# Side-chain changes in a minibinder against UDP-glucose 4-epimerase

The starting design was an 83-residue minibinder that rested two of its helices, the second and the fifth, against the target, UDP-glucose 4-epimerase (the sequence used may be one domain of it).

Target sequence: MGGAGAGPGTGGQDGATAVARVDVTPEAAAVIRQLRATHGPLMFHQSGGCCDGSAPMCYPVGDFRVGQRDVFLGEVEGCPVYIGGAQFEYWQHTHLTLDVVKGRGAGFSLESPLGVRFLTRSRVFTDEEYERVKNAPPPRRGPPE

Starting design: SIEELYAGMDAEEQKDFARMAIGAIVLANPSPADAIAEILELFERLQGRLAEVMREAMEEKGGDLSDLIYAVKKELYRQVEEQ

Computed backbone of the complex, before any changes:
């Protein structure tokens, strides 16, 4: 378990004490690179879903309108990751890892034609990680500036 | 009843339900103190262990909403791992 992500995500904040809130597995990173080669810059939006295996949606940058209350969690493989503001109130204590499995992606999510689907896996921050995120500036909200 | 529905859930489902319920309560209550009271009342009805965990965190760390949710979340994840 633990921070099983292949590469460190960023928390979207500058600072000596920043803790990454998102990571990505090597398998998901490979799919992201494949999709980016076809579709250009990508983004993820986690809306709804409440458990391990929840599906983030993968869109080309510009195709999904990031809401003013959406929270920027960080980047994985160069792709910004957002979560709904209401969901962040619970998810702020949790590290999320973007993974990929065989299956059909949700709706308009870009990975679906590849026969795979993205999903998130979660763990609770350790006490040390929690204290660091609690004492750090909150993540920014809304679309990129 | 919500108590009967919750009791019929497995630990993963209970964790998911608690996440959604906490989120809804926080959105509905601008005051952190009001949110805390409502969450505590809910867990007293659904699962006393979660209410107990919340109260223990209040005694150790004070009544900060984020600290209390963190304590509850640790217990919910623990229950999933043990199931």
């Amino acid at each position: 378990m633990g921070g099983a992500g292949a590469g460190p995500g960023t928390g979207g904040q500058d600072g000596a004490t920043a803790v990454a809130r998102v990571d990505v597995t090597p398998e998901a990173a490979a799919v992201i690179r494949q999709l980016r080669a076809t579709h250009g810059p990508l983004m993820f939006h986690q809306s709804g879903g409440c458990c391990d295996g929840s599906a983030p949606m993968c869109y080309p940058v510009g195709d999904f309108r990031v809401g003013q209350r959406d929270v920027f969690l960080g980047e994985v493989e160069g792709c910004p990751v957002y979560i709904g503001g209401a969901q962040f109130e619970y998810w702020q204590h949790t590290h999320l890892t973007l993974d990929v499995v065989k299956g059909r992606g949700a709706g308009f999510s870009l990975e679906s034609p590849l026969g795979v689907r993205f999903l998130t896996r979660s763990r609770v921050f350790t006490d040390e990680e929690y204290e660091r995120v609690k004492n750090a500036p909150p993540p920014r909200r809304g679309p990129p500036e | 009843s919500i108590e009967e529905l919750y009791a019929g859930m497995d630990a993963e489902e209970q964790k998911d339900f608690a996440r959604m319920a906490i989120g809804a309560i926080v959105l509905a209550n601008p005051s952190p103190a009001d949110a805390i009271a409502e969450i505590l009342e809910l867990f007293e009805r659904l699962q006393g262990r979660l209410a107990e965990v919340m109260r223990e965190a209040m005694e150790e760390k004070g009544g900060d909403l984020s600290d209390l949710i963190y304590a509850v979340k640790k217990e919910l994840y623990r229950q999933v791992e043990e199931q």

Binder helix 2 lay against the target loop containing C50 and C51 and the helix bearing A86, E89 and Y90. Binder helix 5 ran past target H93 and along the stretch from S122 to K134. All structures and effects on binding described here were computed predictions, not measurements. Each step mutated the best design so far and was compared with it.

## 1. Y to W at position 70

The variant with Y to W at position 70 was predicted to perform far worse than the starting design. On helix 5, the tyrosine had packed among target H93, V124, D127 and Y130, hydrogen bonding to D127 and the backbone from F125 to D127. Tryptophan kept only the F125 hydrogen bond and lost contact with V124, suggesting that its larger ring fitted poorly.

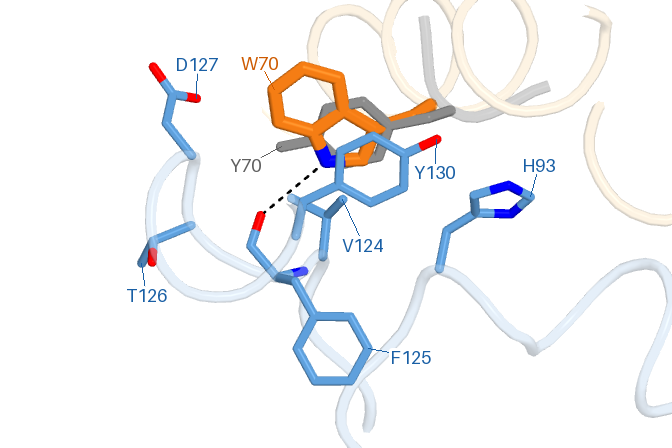
Y to W at position 70, with the old side chain in gray, the new in orange, and target residues including H93, F125 and D127 in blue. These views use one predicted model apiece and draw its polar contacts as dashes; the discussion ignores those that don't recur across predictions.

## 2. S to H at position 66

With S to H at position 66, binding was expected to increase, and the mutation was carried forward. Serine, on helix 5, had hydrogen bonded to target H93 and Y130. Histidine still bonded to both, reaching Y130 through its backbone, and also packed against H93. That added ring contact may explain the gain.

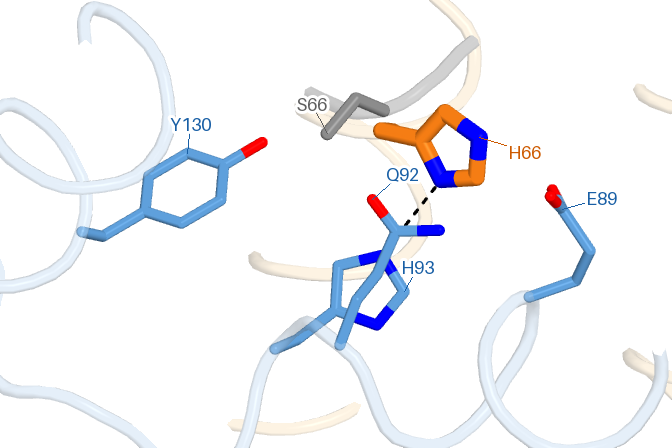
S to H at position 66, with target E89, Q92, H93 and Y130.

## 3. D to V at position 67 and K to N at position 74

Modelling D to V at position 67 with K to N at position 74 suggested far poorer binding. These helix 5 residues had formed salt bridges with target K134 and D127, respectively, and the variant could not be placed reliably. Removing both charges was a plausible cause, although their effects were not separated.

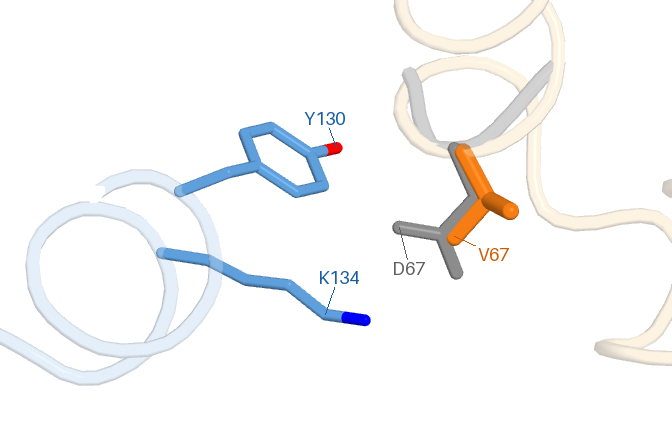
D to V at position 67, overlaid on the earlier design's pose, with target Y130 and K134.

## 4. Y to L at position 77

The variant with Y to L at position 77 was predicted to perform far worse than the best design so far. This helix 5 tyrosine had lain against target T94, S122, R123 and V124 and hydrogen bonded to S122. Leucine gave no dependable binding arrangement, perhaps because it offers neither a broad ring nor a hydroxyl.

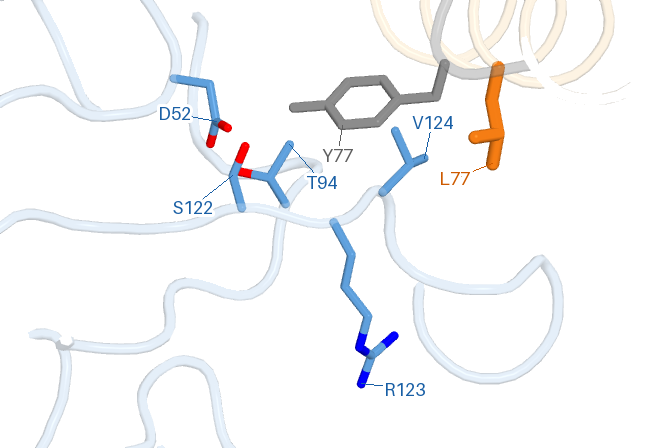
Y to L at position 77, with target T94, S122, R123 and V124.

## 5. G to M at position 23 and K to M at position 74

After G to M at position 23 and K to M at position 74, binding was expected to fall steeply. The glycine, on helix 2, had only grazed target Y90, while the lysine had contacted target V124 and paired with D127. The variant's placement was uncertain; added bulk, the missing charge or both could have been responsible.

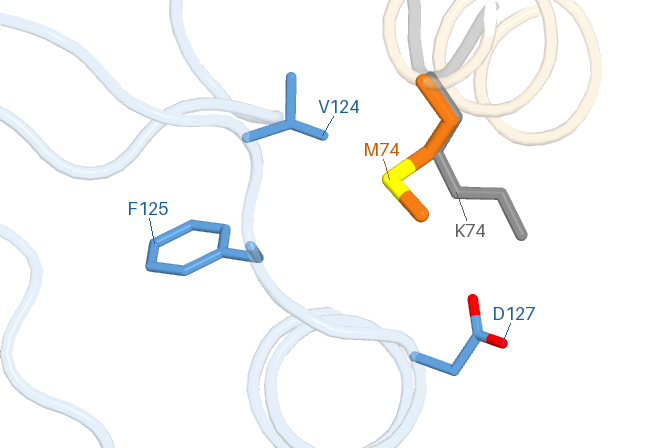
K to M at position 74, with target V124, F125 and D127.

## 6. G to F at position 23

Modelling G to F at position 23 suggested poorer binding. The new ring reached target Q87 and Y90, but binder D16 lost its hydrogen bond to the target D52 backbone, and binder R19 left target W91. Filling the space beside the glycine may have unsettled the rest of helix 2.

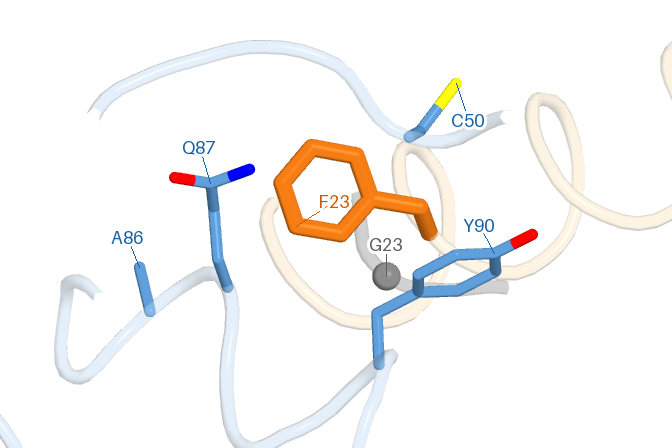
G to F at position 23, with target C50, A86, Q87 and Y90.

## 7. D to Y at position 67

The variant with Y in place of D at position 67 was predicted to perform far worse. Aspartate had hydrogen bonded to target Y130 and paired with K134, whereas tyrosine left the complex without a trustworthy model. A small acid probably suited the neighbouring lysine better than a bulky, neutral ring.

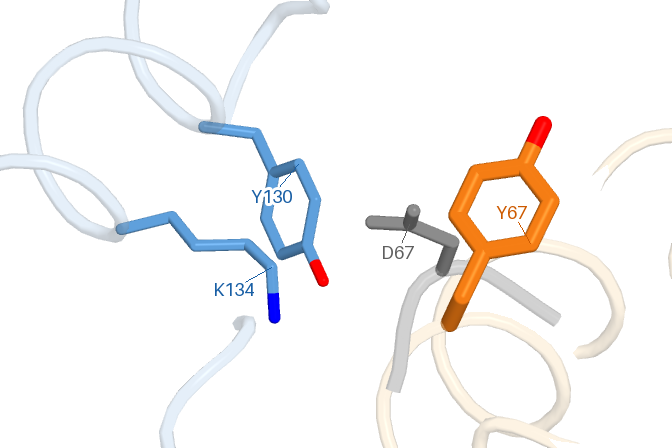
D to Y at position 67, with target Y130 and K134.

## 8. R to M at position 19

With R to M at position 19, binding was expected to stay about level, and the mutation was not kept. Arginine, on helix 2, had formed a salt bridge with target D52, bonded to the C50 backbone and packed against Y90 and W91. Methionine retained only Y90, while binder K73 gained a hydrogen bond to target T94, possibly offsetting the losses.

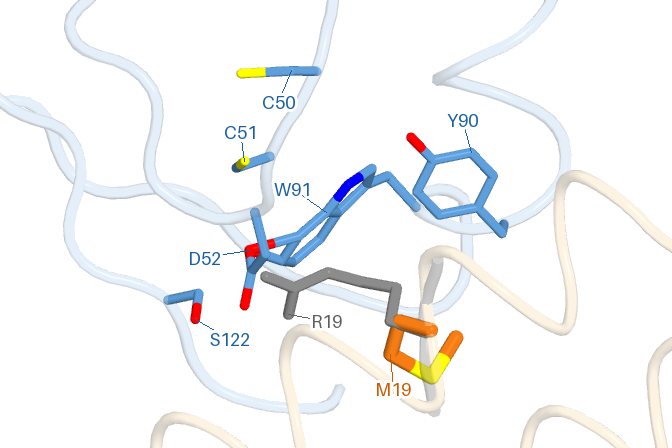
R to M at position 19, with target C50, D52, Y90 and W91.

## 9. K to W at position 73

Modelling K to W at position 73 suggested better binding, and W73 joined H66 in the best design so far. On helix 5, tryptophan kept lysine's packing against target H93 but gave up its hydrogen bond to the Y90 backbone. Binder D16 no longer sat near the like charge of target D52, although binder R19 lost its salt bridge there. An aromatic face may suit target H93, but the contacts did not clearly explain the gain.

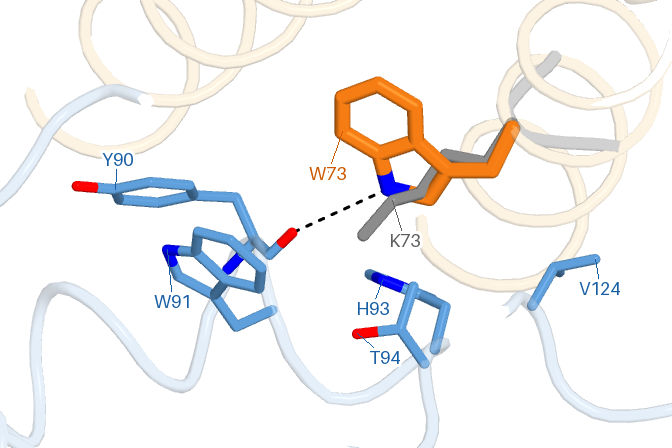
K to W at position 73, with target Y90, H93 and T94.

## 10. D to V at position 16

The variant with D to V at position 16 was predicted to perform on par with the best design so far and was not retained. Valine preserved this helix 2 position's contact with target C51 but lost the hydrogen bond to the D52 backbone, which apparently contributed little on balance.

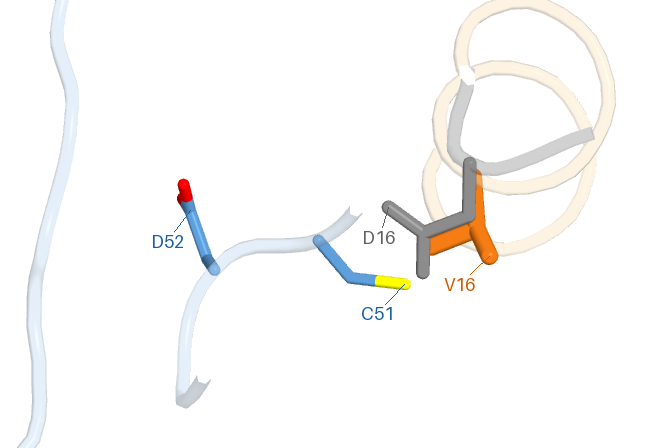
D to V at position 16, with target C51 and D52.

## 11. V to A at position 80

After V to A at position 80, binding was expected to decrease. Neither residue touched the target consistently, so the contacts offered no explanation. Valine may have supported helix 5 within the binder's own fold.

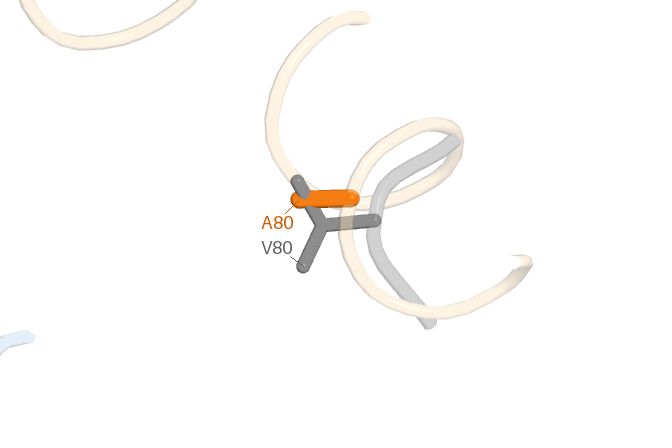
V to A at position 80, with no target residue near enough to be drawn.

## 12. Y to V at position 70

Modelling Y to V at position 70 suggested far poorer binding. Tyrosine had nestled among target H93, V124, F125 and Y130, and with valine the binder could not be positioned with confidence. The short side chain presumably could neither fill that space nor replace the hydrogen bonds to target F125, T126 and D127.

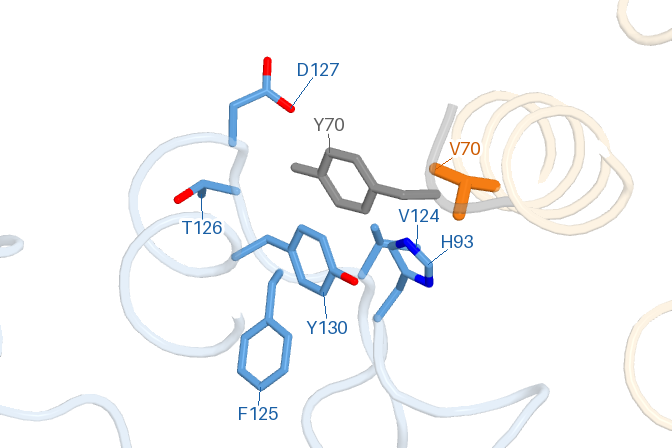
Y to V at position 70, with target H93, V124, F125 and Y130.

## 13. R to M at position 19

In the design now carrying W73, R to M at position 19 was predicted to perform worse. Both side chains packed against target Y90 and W91, and the only lost contact lay between binder H66 and target Q92, leaving the decline largely unexplained. The contrast with step 8 suggested that this mutation's effect depended on the surrounding sequence.

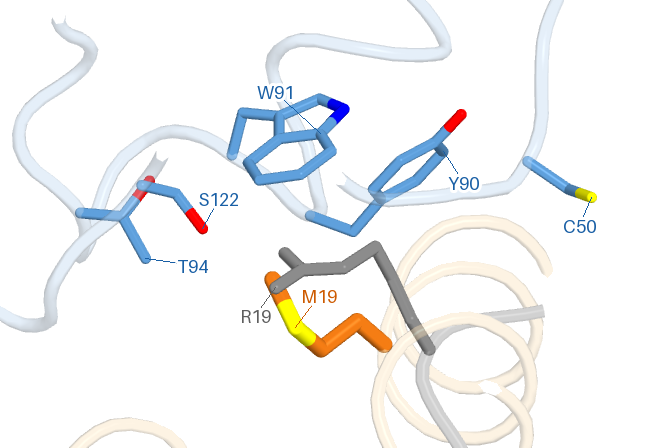
R to M at position 19, with target Y90, W91 and S122.

## 14. K to Y at position 15 and D to F at position 16

With K to Y at position 15 and D to F at position 16, binding was expected to drop sharply. Lysine had only brushed target D52, and tyrosine made similarly faint contact with T94 and S122. Phenylalanine packed against target C50 and C51 but lost aspartate's bond to the D52 backbone. Two adjacent rings may have suited helix 2 poorly, though neither could be blamed alone.

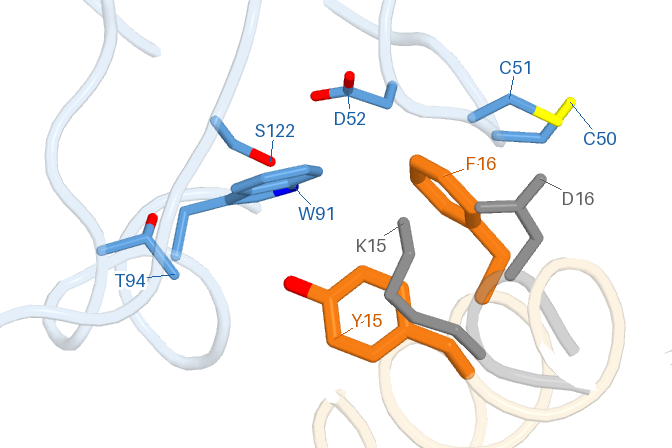
K to Y at position 15 and D to F at position 16, with target C50, C51, D52, T94 and S122.

## 15. D to L at position 67

Modelling D to L at position 67 suggested poorer binding. Leucine rested against target K134, but the salt bridge and the hydrogen bonds to Y130 disappeared. Together with step 7, this implied that nonpolar contact could not replace the acid's interactions.

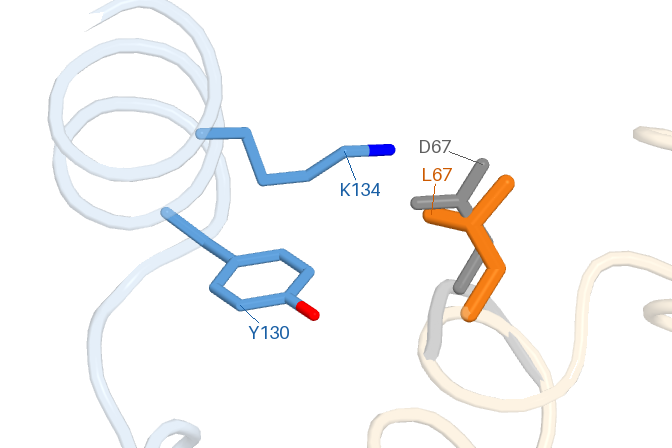
D to L at position 67, with target Y130 and K134.

## 16. H to R at position 66 and I to V at position 69

The variant with H to R at position 66 and I to V at position 69 was predicted to perform far worse. Histidine had packed against target E89, Q92 and H93; arginine instead lay against target K134, a potentially unfavourable meeting of positive charges. Valine, also on helix 5, kept isoleucine's contact with target H93, but its smaller size could have contributed too.

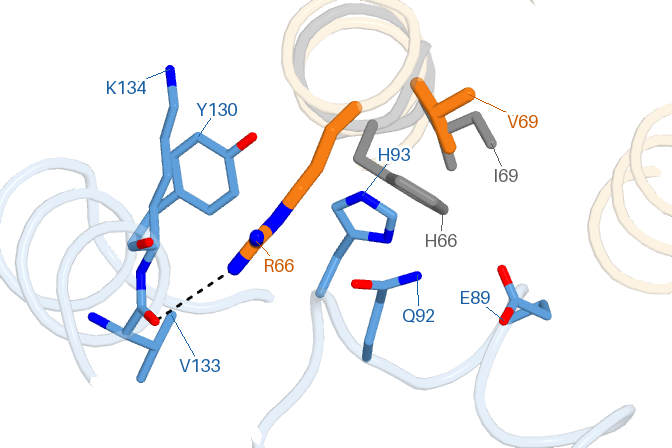
H to R at position 66 and I to V at position 69, with target E89, Q92, H93 and K134.

## 17. H to D at position 66 and W to Y at position 73

After H to D at position 66 and W to Y at position 73, binding was expected to increase, and both mutations were carried forward. Aspartate gave up histidine's packing but kept the hydrogen bonds to target H93 and Y130. Tyrosine maintained aromatic contact with target H93, reached T94 and bonded to the Y90 backbone, as lysine once had. Meanwhile, binder R19 exchanged target Y90 and W91 for a salt bridge with D52 and a hydrogen bond to S122. The added polar contacts may have helped, but neither mutation was tested alone.

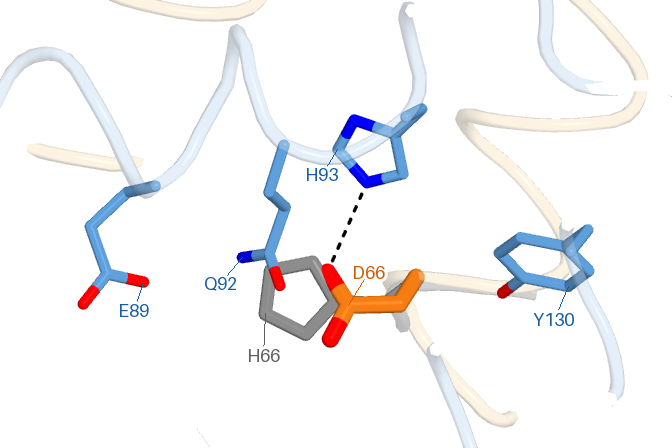
H to D at position 66, with target E89, Q92, H93 and Y130.

## 18. Y to N at position 77

Modelling Y to N at position 77 suggested far poorer binding. Asparagine lost the hydrogen bond to target S122 and the packing against R123, and scarcely reached V124. Since leucine had also fared poorly, the site appeared to need tyrosine's combination of reach, ring and hydroxyl.

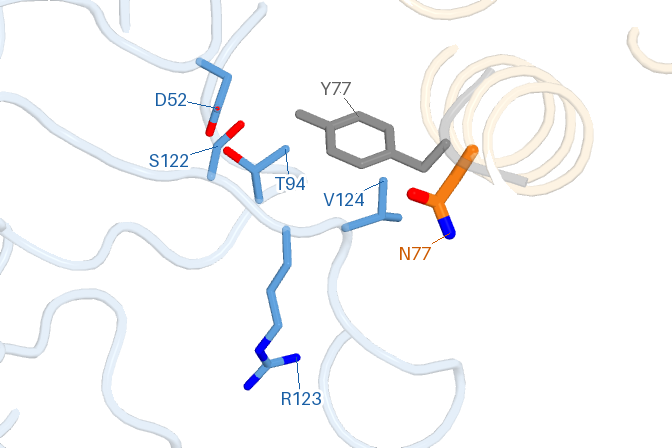
Y to N at position 77, with target S122, R123 and V124.

## 19. R to A at position 19 and Y to F at position 70

The variant with R to A at position 19 and Y to F at position 70 was predicted to perform far worse. Alanine lost arginine's links to target D52 and S122. Phenylalanine preserved the ring packing but made none of the hydrogen bonds to target F125, T126 and D127. The missing hydroxyl was a plausible cause, though its effect could not be separated from losing arginine.

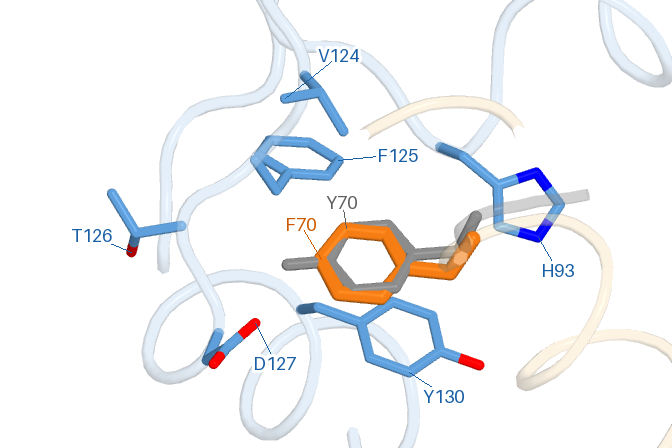
Y to F at position 70, with target H93, F125, T126 and D127.

## The best design and what the target favours

The best design overall came from step 17 and was predicted to bind far better than the start. Its net changes were S to D at position 66 and K to Y at position 73.

Final design: SIEELYAGMDAEEQKDFARMAIGAIVLANPSPADAIAEILELFERLQGRLAEVMREAMEEKGGDLDDLIYAVYKELYRQVEEQ

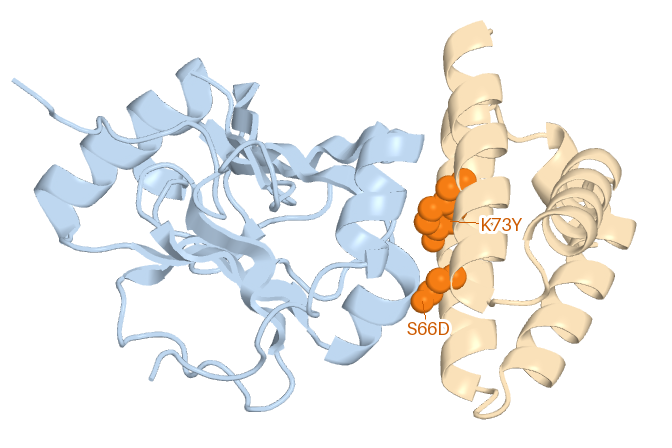
The final complex, with the target in pale blue, the binder in pale orange and the side chains that differ from the start as orange spheres.

In this confidently modelled interface, binder helix 5 carried most of the contacts. The predictions favoured tyrosine at position 70, packing between target H93 and Y130 while bonding to the backbone from F125 to D127, and tyrosine at 77, reaching target S122 to V124. They favoured aspartate at 67, opposite target K134, and an aromatic residue at 73 against target H93, best as tyrosine paired with a hydrogen-bonding aspartate at 66. Lysine at 74, opposite target D127, also appeared worth keeping, although it was changed only in double mutations.

On binder helix 2, the predictions tolerated valine at 16 but leaned towards arginine at 19 and glycine at 23. They argued against adding bulky rings to that helix, shortening valine at 80, combining arginine at 66 with valine at 69, removing the charge at 67, or replacing the tyrosines at 70 and 77.